# Nanobody substitutions against a DUF503 domain-containing protein

The target is a DUF503 domain-containing protein from Alkalibaculum.

Target sequence: MVALICQVEMRIQDATTLKEKRSVVKSIIERTKKKHFISIIESDFQDFWQKSQLSFAFCSLNLKDADKKLNNILDYIESNPYIEVYDIQREEVHL

Starting nanobody, numbered sequentially along its chain: EVQLVESGGGLVQAGGSLRLSCVASGIDISSFRAAWYRQPPGNERDWVATIGRINPFYADSVKGRFTVSRDNAKNTLYLQMNSLEPEDTATYYCWDIRRFIWGQGTLVTVSS

This is the structural model for those sequences.
């Protein structure tokens, strides 16, 4: 069993207010959680209107399946036309 | 196989400028989401800048001083570093954020 803990930093294009940014980020979190059944939060930059940090975690049977799920999650997040991920960090825990 | 080779590092005095290059092979740079990272001596790797699909994005510590660009004909990414400070001393790496491929790094030393 492997667990991934991932941190992504992303920019939110065309957001001109904190309200617009927070609406976009809240939508991404809710939809990604529902689609992929992961723990996901905004972990930093809550007060920045054109960037956000999302942290998420999930378990998989092996690293190959974990890598595939990570890529599917990232593709889903970046399918939003306002979003571009610019930094990704991850940690692996093997049990 | 995708390979990234950084160059252009060296010793420079504070207030000076350097241009780093990252030559890519095995991938077309026009589709590439490269990031520049740096590792100061004895410290963890820090994100510096990403050249993206839309506009480049910078860490606050380098905004206004550093510029990323690409030359698709040469399959090369650049990091123009201006107004260098001793705190910019690090090994600089080019990295593809989705393919998890990075180069071997180029050392930049900024003396006061």
């Amino acid at each position: 069993m492997v667990a991934l803990i991932c941190q992504v930093e992303m920019r939110i294009q065309d957001a001109t207010t904190l309200k617009e940014k927070r609406s976009v980020v809240k939508s991404i979190i809710e939809r990604t959680k529902k689609k992929h059944f992961i723990s996901i939060i905004e972990s930093d930059f809550q007060d920045f209107w054109q960037k956000s940090q999302l942290s998420f975690a999930f378990c998989s049977l092996n690293l190959k399946d974990a890598d595939k799920k990570l890529n599917n999650i990232l593709d889903y997040i970046e399918s939003n036309p306002y979003i571009e991920v610019y930094d990704i960090q991850r940690e692996e825990v093997h049990l | 196989e995708v390979q990234l080779v950084e160059s252009g590092g060296g010793l420079v005095q504070a207030g000076g400028s350097l241009r780093l290059s990252c030559v890519a092979s095995g991938i077309d740079i026009s589709s590439f989401r490269a990031a520049w990272y740096r590792q100061p001596p004895g410290n963890e790797r820090d994100w510096v800048a990403t050249i993206g699909r839309i506009n480049p994005f910078y860490a606050d510590s380098v905004k206004g001083r550093f510029t990323v660009s690409r030359d698709n004909a040469k399959n090369t990414l650049y990091l123009q570093m201006n107004s260098l400070e001793p705190e910019d001393t690090a090994t600089y790496y080019c990295w593809d954020i989705r393919r998890f491929i990075w180069g071997q790094g180029t050392l930049v030393t900024v003396s006061s």

All structures here are generated by a model, and the binding effects are predicted from them rather than measured.

## Step 1. Arg53Lys

Problem: What does Arg53Lys, in the binder's CDR2, do to the starting design?

Solution: Predicted binding is essentially unchanged. Like arginine, lysine hydrogen-bonds to the backbone of target Ile83 and, through its own backbone, to target Glu84, against which it also rests. Either long, positive side chain seems to serve. The starting design remains the current lead.

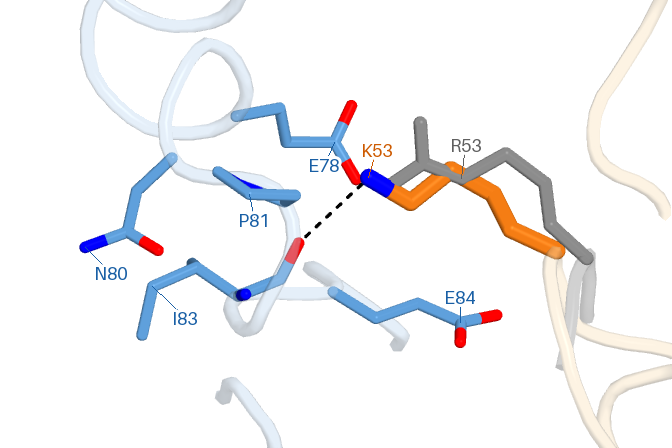
Arg53Lys near target Glu78, Ile83 and Glu84, with the old side chain gray, the new one orange and target residues blue. Dashes in these pictures mark polar contacts in a single prediction; the discussion ignores those that don't recur across predictions.

## Step 2. Arg33Asn/Arg53Glu/Pro56Gly

Problem: How does Arg33Asn/Arg53Glu/Pro56Gly, spanning CDR1 and CDR2, fare?

Solution: It is a predicted loss and is dropped. Binder Arg33 had formed a salt bridge with target Glu78, Arg53 had bonded to target Ile83 and Glu84, and Pro56 had grazed target Arg11. The variant cannot be placed reliably, so its contacts are unknown. Trading positive charge for negative beside target glutamates is a plausible cause, but no substitution is isolated.

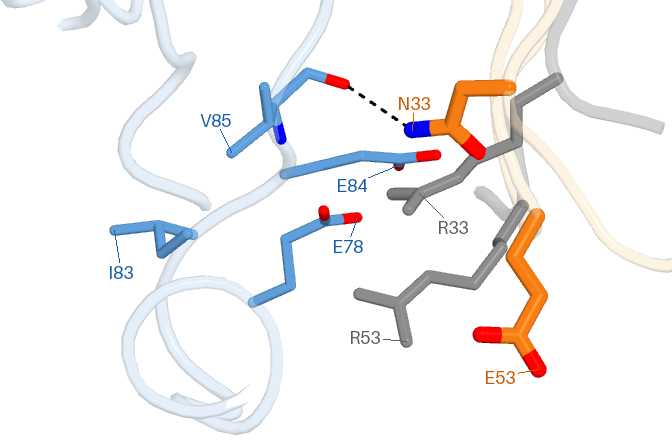
Arg53Glu and Arg33Asn with target Glu78, Ile83, Glu84 and Val85.

## Step 3. Asn55Gln

Problem: What follows when Asn55Gln lengthens an amide side chain in CDR2?

Solution: Computed binding stays about level, and the current lead stands. The backbone hydrogen bond from binder Asn55 to target Arg11 disappears, and glutamine only brushes Arg11 and Glu84. Meanwhile, binder Arg53 settles against Glu84. The lost bond appears dispensable.

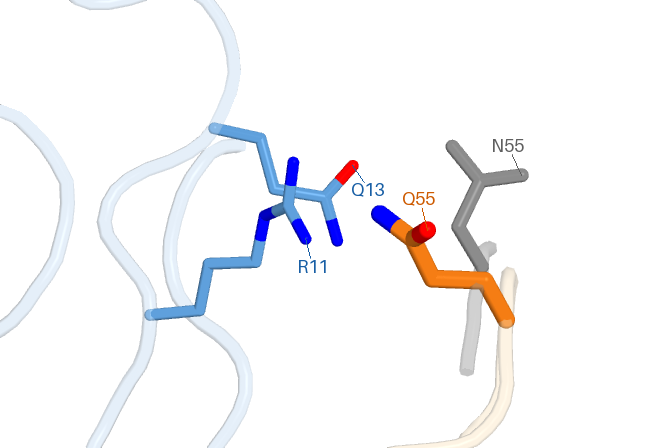
Asn55Gln beside target Arg11 and Gln13.

## Step 4. Arg98Lys

Problem: What is the effect of Arg98Lys in CDR3?

Solution: The variant is predicted to bind more weakly and is set aside. Binder Arg98 lies against Leu74 and pairs with Asp75 and Glu78 on a target helix. With lysine, no trustworthy arrangement emerges. Charge alone seems insufficient: arginine's longer reach and broad guanidinium group may be needed to span these acids.

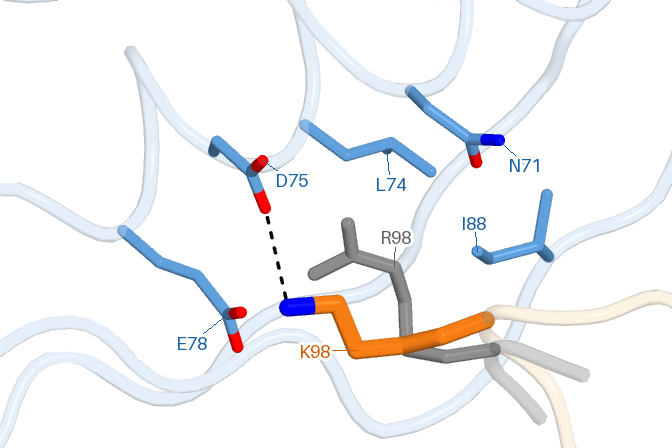
Arg98Lys with target Asn71, Leu74, Asp75 and Glu78.

## Step 5. Ile54Arg/Asn55Gly

Problem: How does the design respond to Ile54Arg/Asn55Gly in CDR2?

Solution: The pair is predicted to boost binding and becomes the current lead. Arginine leans on target Gln13 as isoleucine did, while glycine gives up the bond to target Arg11. The new contacts lie elsewhere: binder Arg33 bonds to the backbone of target Val85, and binder Arg98 bonds to target Asn71 and touches Ile88. A more flexible loop may let the binder seat better, though neither substitution can be credited alone.

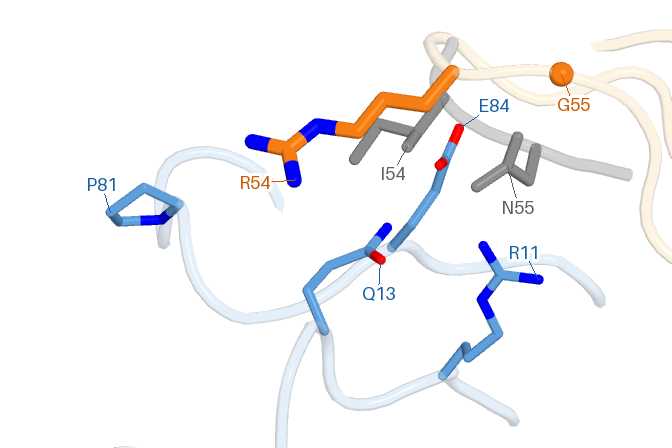
Ile54Arg/Asn55Gly near target Arg11, Gln13, Pro81 and Glu84.

## Step 6. Arg33Lys/Ile97Asn

Problem: What comes of Arg33Lys in CDR1 together with Ile97Asn in CDR3?

Solution: The combination is computed to be unfavorable and is discarded. Binder Arg33 had engaged target Glu78 and the Val85 backbone, while Ile97 had nestled against target Tyr86 and Ile88. The variant's position on the target is uncertain. Lysine offers fewer hydrogen-bond donors, and polar asparagine suits a hydrophobic patch poorly, so either could be responsible.

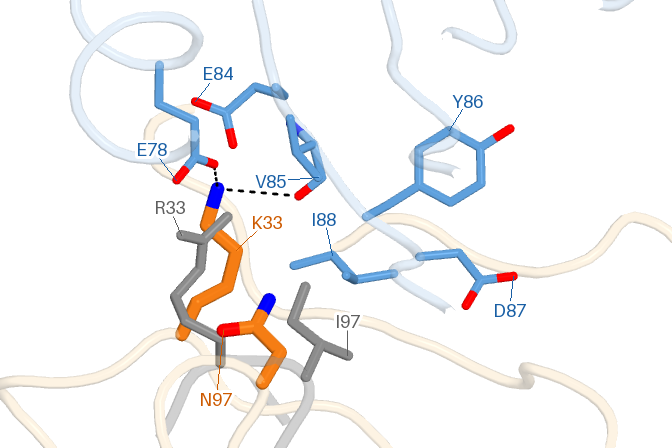
Arg33Lys/Ile97Asn with target Glu78, Val85, Tyr86 and Ile88.

## Step 7. Phe57Tyr/Ile97Leu

Problem: What happens with Phe57Tyr in CDR2 and Ile97Leu in CDR3?

Solution: This design is expected to be a stronger binder and takes over as the current lead. Tyrosine keeps the ring against target Arg11, Glu84 and Tyr86 and adds a hydrogen bond to Glu84. Leucine retains target Tyr86 but leaves Ile88. The binder's framework Tyr37 now bonds to the Ile88 backbone, and its Phe100 reaches target Asp67. Binder Arg98 loses Ile88 and exchanges its earlier bonds to target Asn71 for one from its own backbone. Which substitution matters more is unresolved.

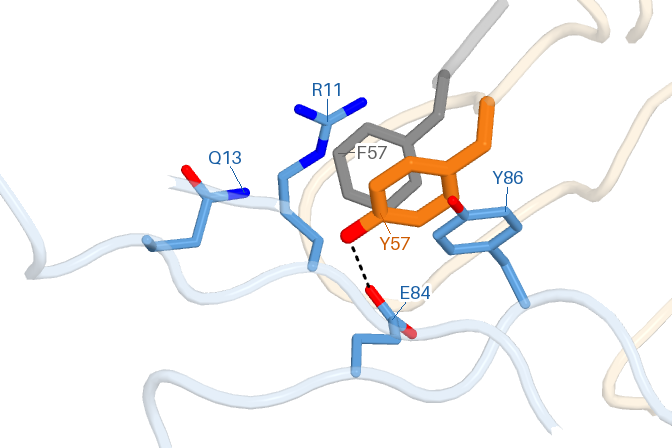
Phe57Tyr with target Arg11, Gln13, Glu84 and Tyr86.

## Step 8. Arg53Leu/Phe100Met

Problem: How does Arg53Leu/Phe100Met, in CDR2 and CDR3, compare with the current lead?

Solution: It is predicted to diminish binding and is not kept. Binder Arg53, by now salt-bridged to target Glu78 and Glu84, gives way to a leucine that holds only the backbone bond to Glu84. Binder Phe100 had covered target Asp67, Leu70 and Arg90, whereas methionine merely skims Arg90. Either change might explain the result.

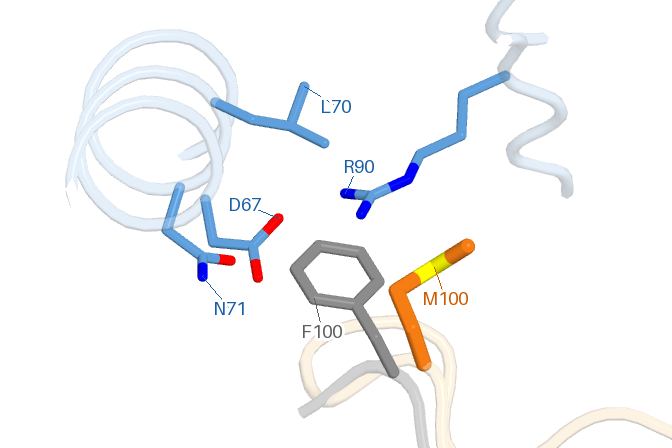
Phe100Met near target Asp67, Leu70, Asn71 and Arg90.

## Step 9. Phe100Met

Problem: What does Phe100Met do by itself?

Solution: Alone it is also a predicted loss, so phenylalanine stays. Methionine meets target Leu70 but lets go of Asp67 and Arg90. A flexible chain probably replaces a flat ring poorly here. This substitution could account for step 8 without Arg53Leu being at fault.

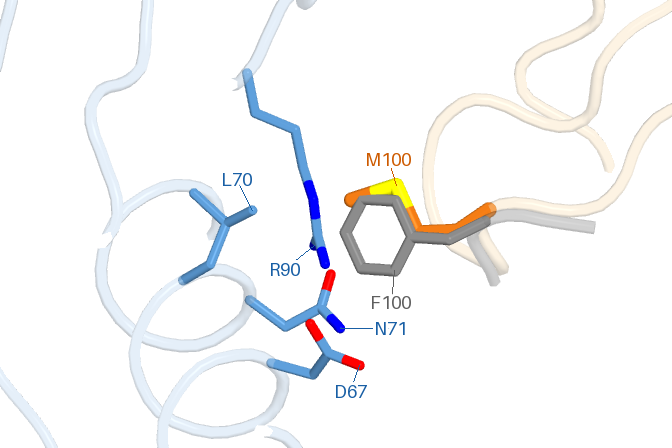
Phe100Met with target Asp67, Leu70, Asn71 and Arg90.

## Step 10. Phe32Ala/Arg53Leu/Trp95Leu

Problem: What results from Phe32Ala/Arg53Leu/Trp95Leu, which alters every CDR?

Solution: A predicted gain makes this the current lead. Binder positions 32 and 95 have no lasting contact with the target before or after. Leu53 again gives up arginine's salt bridges and keeps the backbone bond to target Glu84. Binder Arg54 moves against Glu84, and Phe100 leaves target Asp67. These contacts do not explain the gain, though they suggest that position 53 need not be charged.

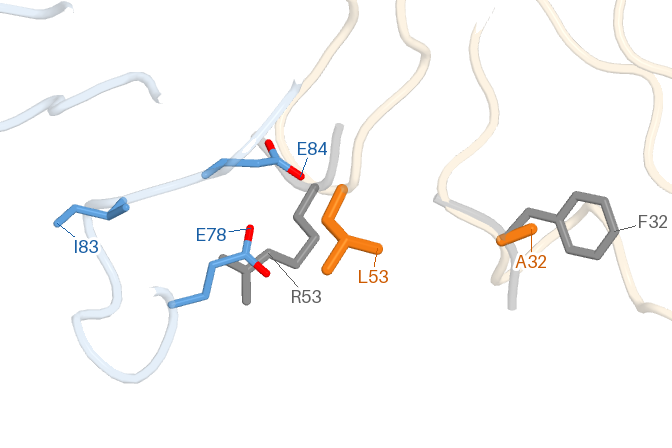
Arg53Leu and Phe32Ala with target Glu78, Ile83 and Glu84.

## Step 11. Ala34Leu

Problem: What does the bulkier side chain of Ala34Leu do in CDR1?

Solution: The variant is predicted to bind more tightly and is carried forward. Neither residue touches the target consistently, so contacts offer no explanation. Leucine may fill space within the nanobody and steady the neighboring Arg33.

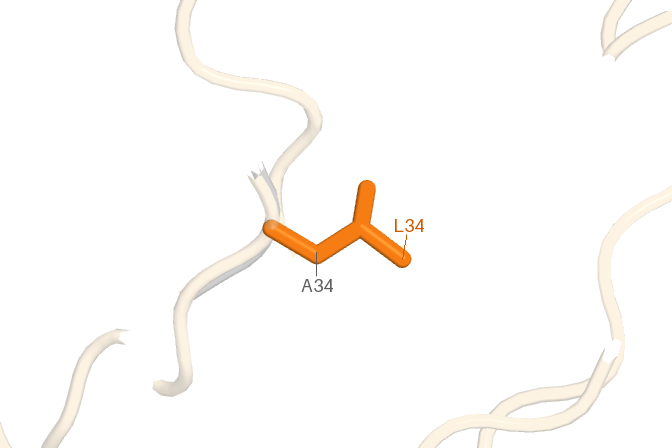
Ala34Leu, with no target residue close enough to be drawn.

## Step 12. Tyr57Val/Arg98Tyr

Problem: How does Tyr57Val/Arg98Tyr, in CDR2 and CDR3, turn out?

Solution: The result is a large predicted loss, and the current lead holds. Valine still touches target Arg11 and Tyr86 but not Glu84, which also loses contacts with binder Arg33 and Arg54. Tyr98 rests on target Leu74 and hydrogen-bonds to Glu78, but being neutral it cannot replace the salt bridges to Asp75 and Glu78. The bond to target Asn71 goes too. Both substitutions plausibly contribute.

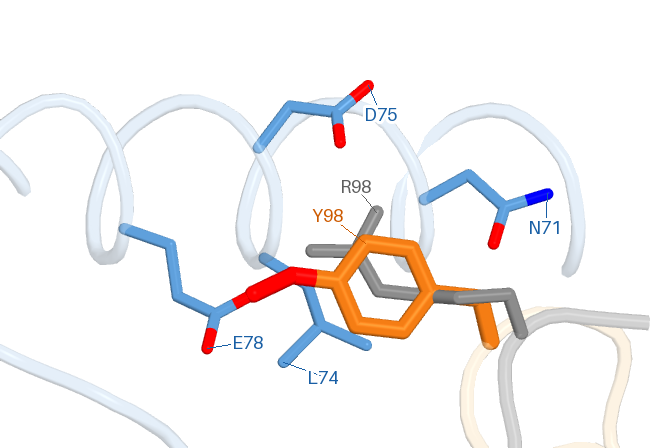
Arg98Tyr with target Asn71, Leu74, Asp75 and Glu78.

## Step 13. Leu53Thr/Phe100Arg

Problem: What is the outcome of the polar pair Leu53Thr/Phe100Arg?

Solution: It is expected to be a much weaker binder and is dropped. Arg100 forms a salt bridge with target Asp87 and lies along Ile88, Gln89 and Arg90, but the nanobody shifts on the target. Thr53 loses the backbone bond to target Glu84 and only grazes Asp75. Binder Arg33 releases target Glu84 and Val85, and binder Tyr37 releases Ile88. The new contacts, including some from binder Trp47 and Arg54, apparently fail to compensate.

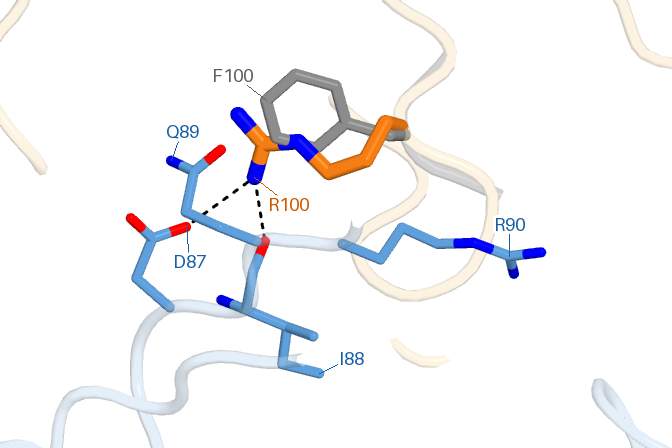
Phe100Arg with target Asp87, Ile88, Gln89 and Arg90, the old binder laid onto the new pose.

## Step 14. Phe100Met

Problem: How does Phe100Met behave in the current lead, which has changed since step 9?

Solution: Here it is computed to be strongly unfavorable, so Phe100 is retained. The binder's ring now rests on target Arg90 alone, and methionine scarcely reaches it. Aromatic faces associate well with arginine, which may explain why so small a contact matters.

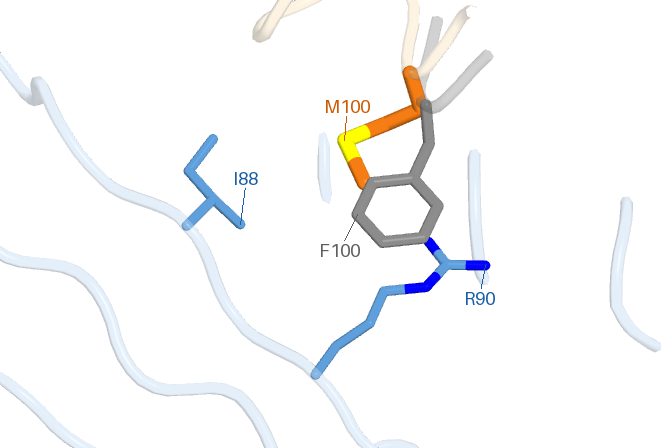
Phe100Met beside target Ile88 and Arg90.

## Step 15. Phe100Val

Problem: And what of Phe100Val at the same CDR3 position?

Solution: Valine is predicted to diminish binding sharply and is not adopted. It makes only a glancing contact with target Arg90, and binder Arg98 loses its backbone bond to target Asn71. As with methionine, hydrophobicity without the ring's size and shape seems inadequate.

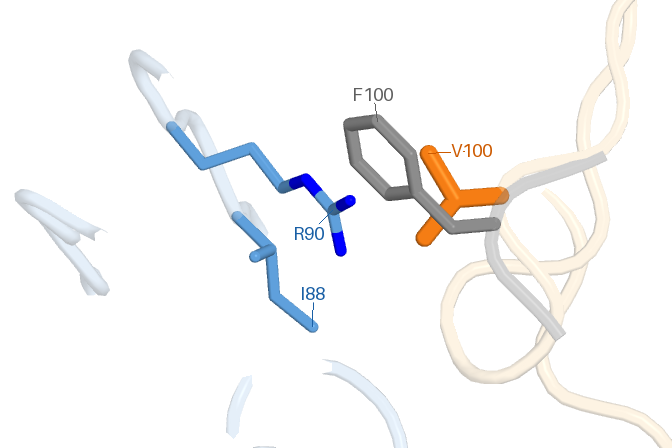
Phe100Val beside target Ile88 and Arg90.

## Step 16. Arg33Tyr/Arg54Leu

Problem: What does Arg33Tyr/Arg54Leu, in CDR1 and CDR2, bring?

Solution: The pair is predicted to bind more weakly, and both arginines stay. Tyr33 turns the salt bridges with target Glu78 and Glu84 into hydrogen bonds and misses the Val85 backbone. Leu54 keeps Glu84 but abandons target Gln13, Pro81 and Tyr82. Binder positions 54 and 55 gain backbone bonds to target Arg11, while binder Tyr57 parts from Glu84. Removing positive charge near the glutamates is a likely cost, though each substitution's share is unknown.

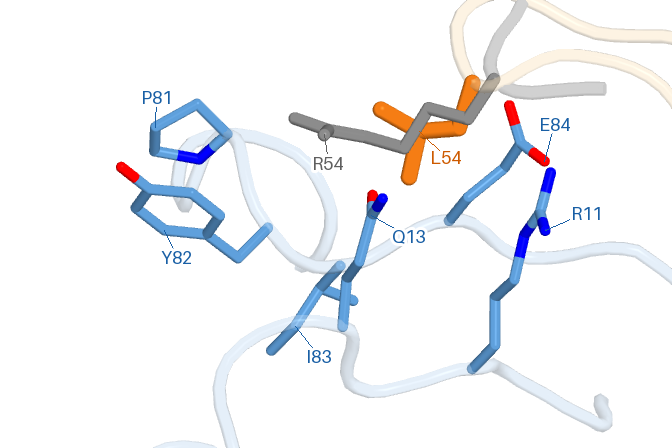
Arg54Leu with target Arg11, Gln13, Pro81, Tyr82 and Glu84.

## Step 17. Tyr57Phe

Problem: What happens when Tyr57Phe removes a hydroxyl from CDR2?

Solution: There is no appreciable change in predicted binding, and the current lead keeps tyrosine. The hydrogen bond to target Glu84 disappears, and binder Arg54 no longer presses against that residue, but the ring still sits against target Arg11, Glu84 and Tyr86. The hydroxyl seems to add little, which cautions against crediting it for step 7.

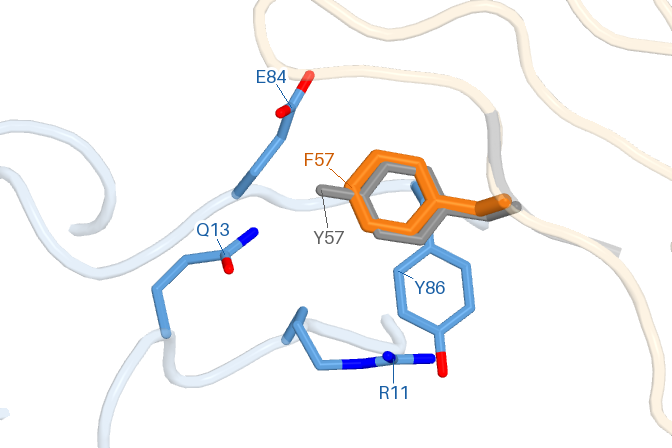
Tyr57Phe with target Arg11, Gln13, Glu84 and Tyr86.

## Step 18. Pro56Thr

Problem: How does Pro56Thr in CDR2 affect the design?

Solution: It yields a predicted gain and becomes the current lead. Neither residue stays in contact with the target. However, binder Arg54 now hydrogen-bonds to the backbones of target Glu78 and Asn80 and lies against Pro81, while binder Arg33 lets go of target Glu84 and Val85. Lifting proline's backbone constraint may help the loop position Arg54.

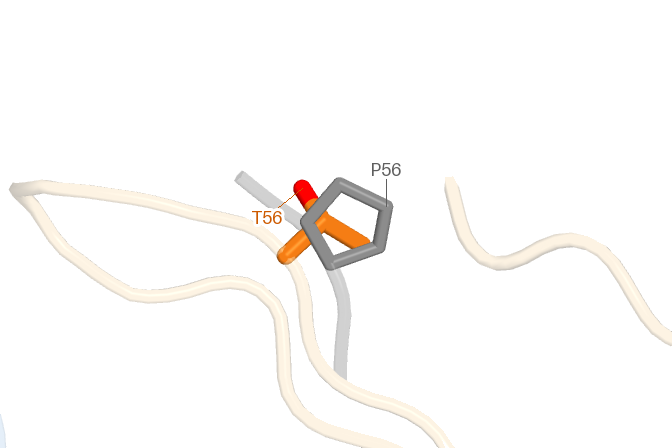
Pro56Thr, with no target residue near enough to be shown.

## Step 19. Tyr57Ile

Problem: What does Tyr57Ile do in CDR2?

Solution: The variant is predicted to bind far more weakly and is dropped. Isoleucine touches target Arg11 and Tyr86 but loses tyrosine's contacts with Gln13 and Glu84. Binder Arg54 also gives up the contacts it gained in step 18. Since phenylalanine is tolerated and the valine-containing variant fares poorly, the aromatic ring appears to be what counts.

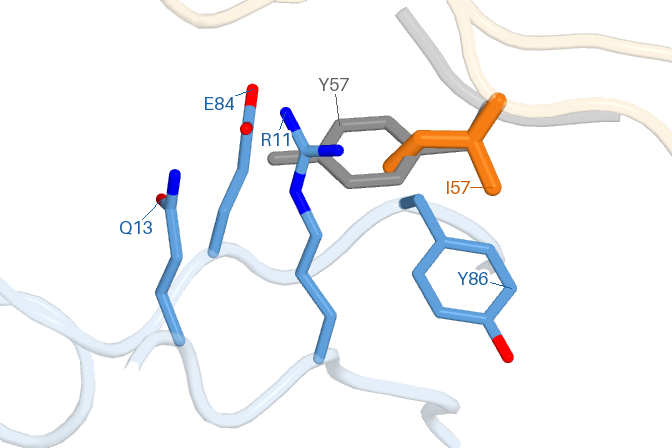
Tyr57Ile with target Arg11, Gln13, Glu84 and Tyr86.

## The best design and what this target wants

The best design overall comes from step 18. It carries Phe32Ala/Ala34Leu/Arg53Leu/Ile54Arg/Asn55Gly/Pro56Thr/Phe57Tyr/Trp95Leu/Ile97Leu, has a confidently modelled interface and is predicted to bind far more tightly than the starting nanobody.

Final sequence: EVQLVESGGGLVQAGGSLRLSCVASGIDISSARLAWYRQPPGNERDWVATIGLRGTYYADSVKGRFTVSRDNAKNTLYLQMNSLEPEDTATYYCLDLRRFIWGQGTLVTVSS

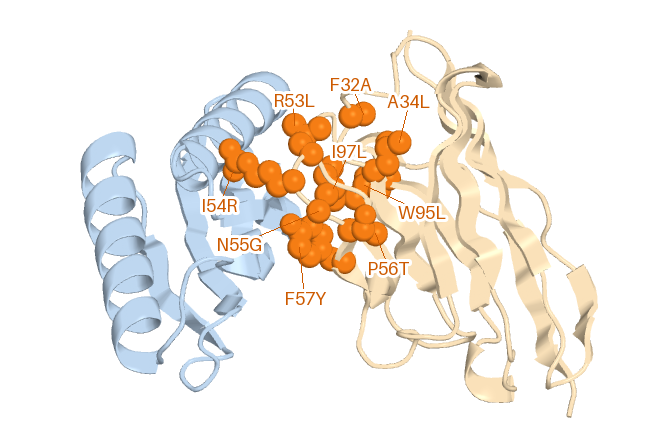
The whole final complex, with the target pale blue, the binder pale orange and side chains that differ from the start as orange spheres.

The predictions favor arginines facing the target's acidic helix and the loop after it. Binder Arg98 pairs with target Asp75 and Glu78, binder Arg33 with Glu78, and binder Arg54 bonds to the backbone of target Glu78, Asn80 and Ile83. The evidence is clearest for Arg98, since positions 33 and 54 change only alongside others.

They also favor aromatic rings: tyrosine or phenylalanine at binder position 57, against target Arg11, Glu84 and Tyr86, and phenylalanine at 100, against target Arg90. Along the target strand from Tyr86 to Ile88, binder Leu97 supplies hydrophobic contact, joined by Tyr37, Trp47 and Thr50, which are never varied.

Binder positions 53 and 55 reach target Glu84 through their backbones and accept more than one kind of side chain. Leu34 and Thr56 improve predicted binding without touching the target, probably by shaping the binder.

The predictions argue against lysine at 98, branched aliphatic residues at 57, and methionine or valine at 100. Less certainly, they discourage replacing Arg33 or Arg54, or placing glutamate at 53, a polar residue at 97 or arginine at 100.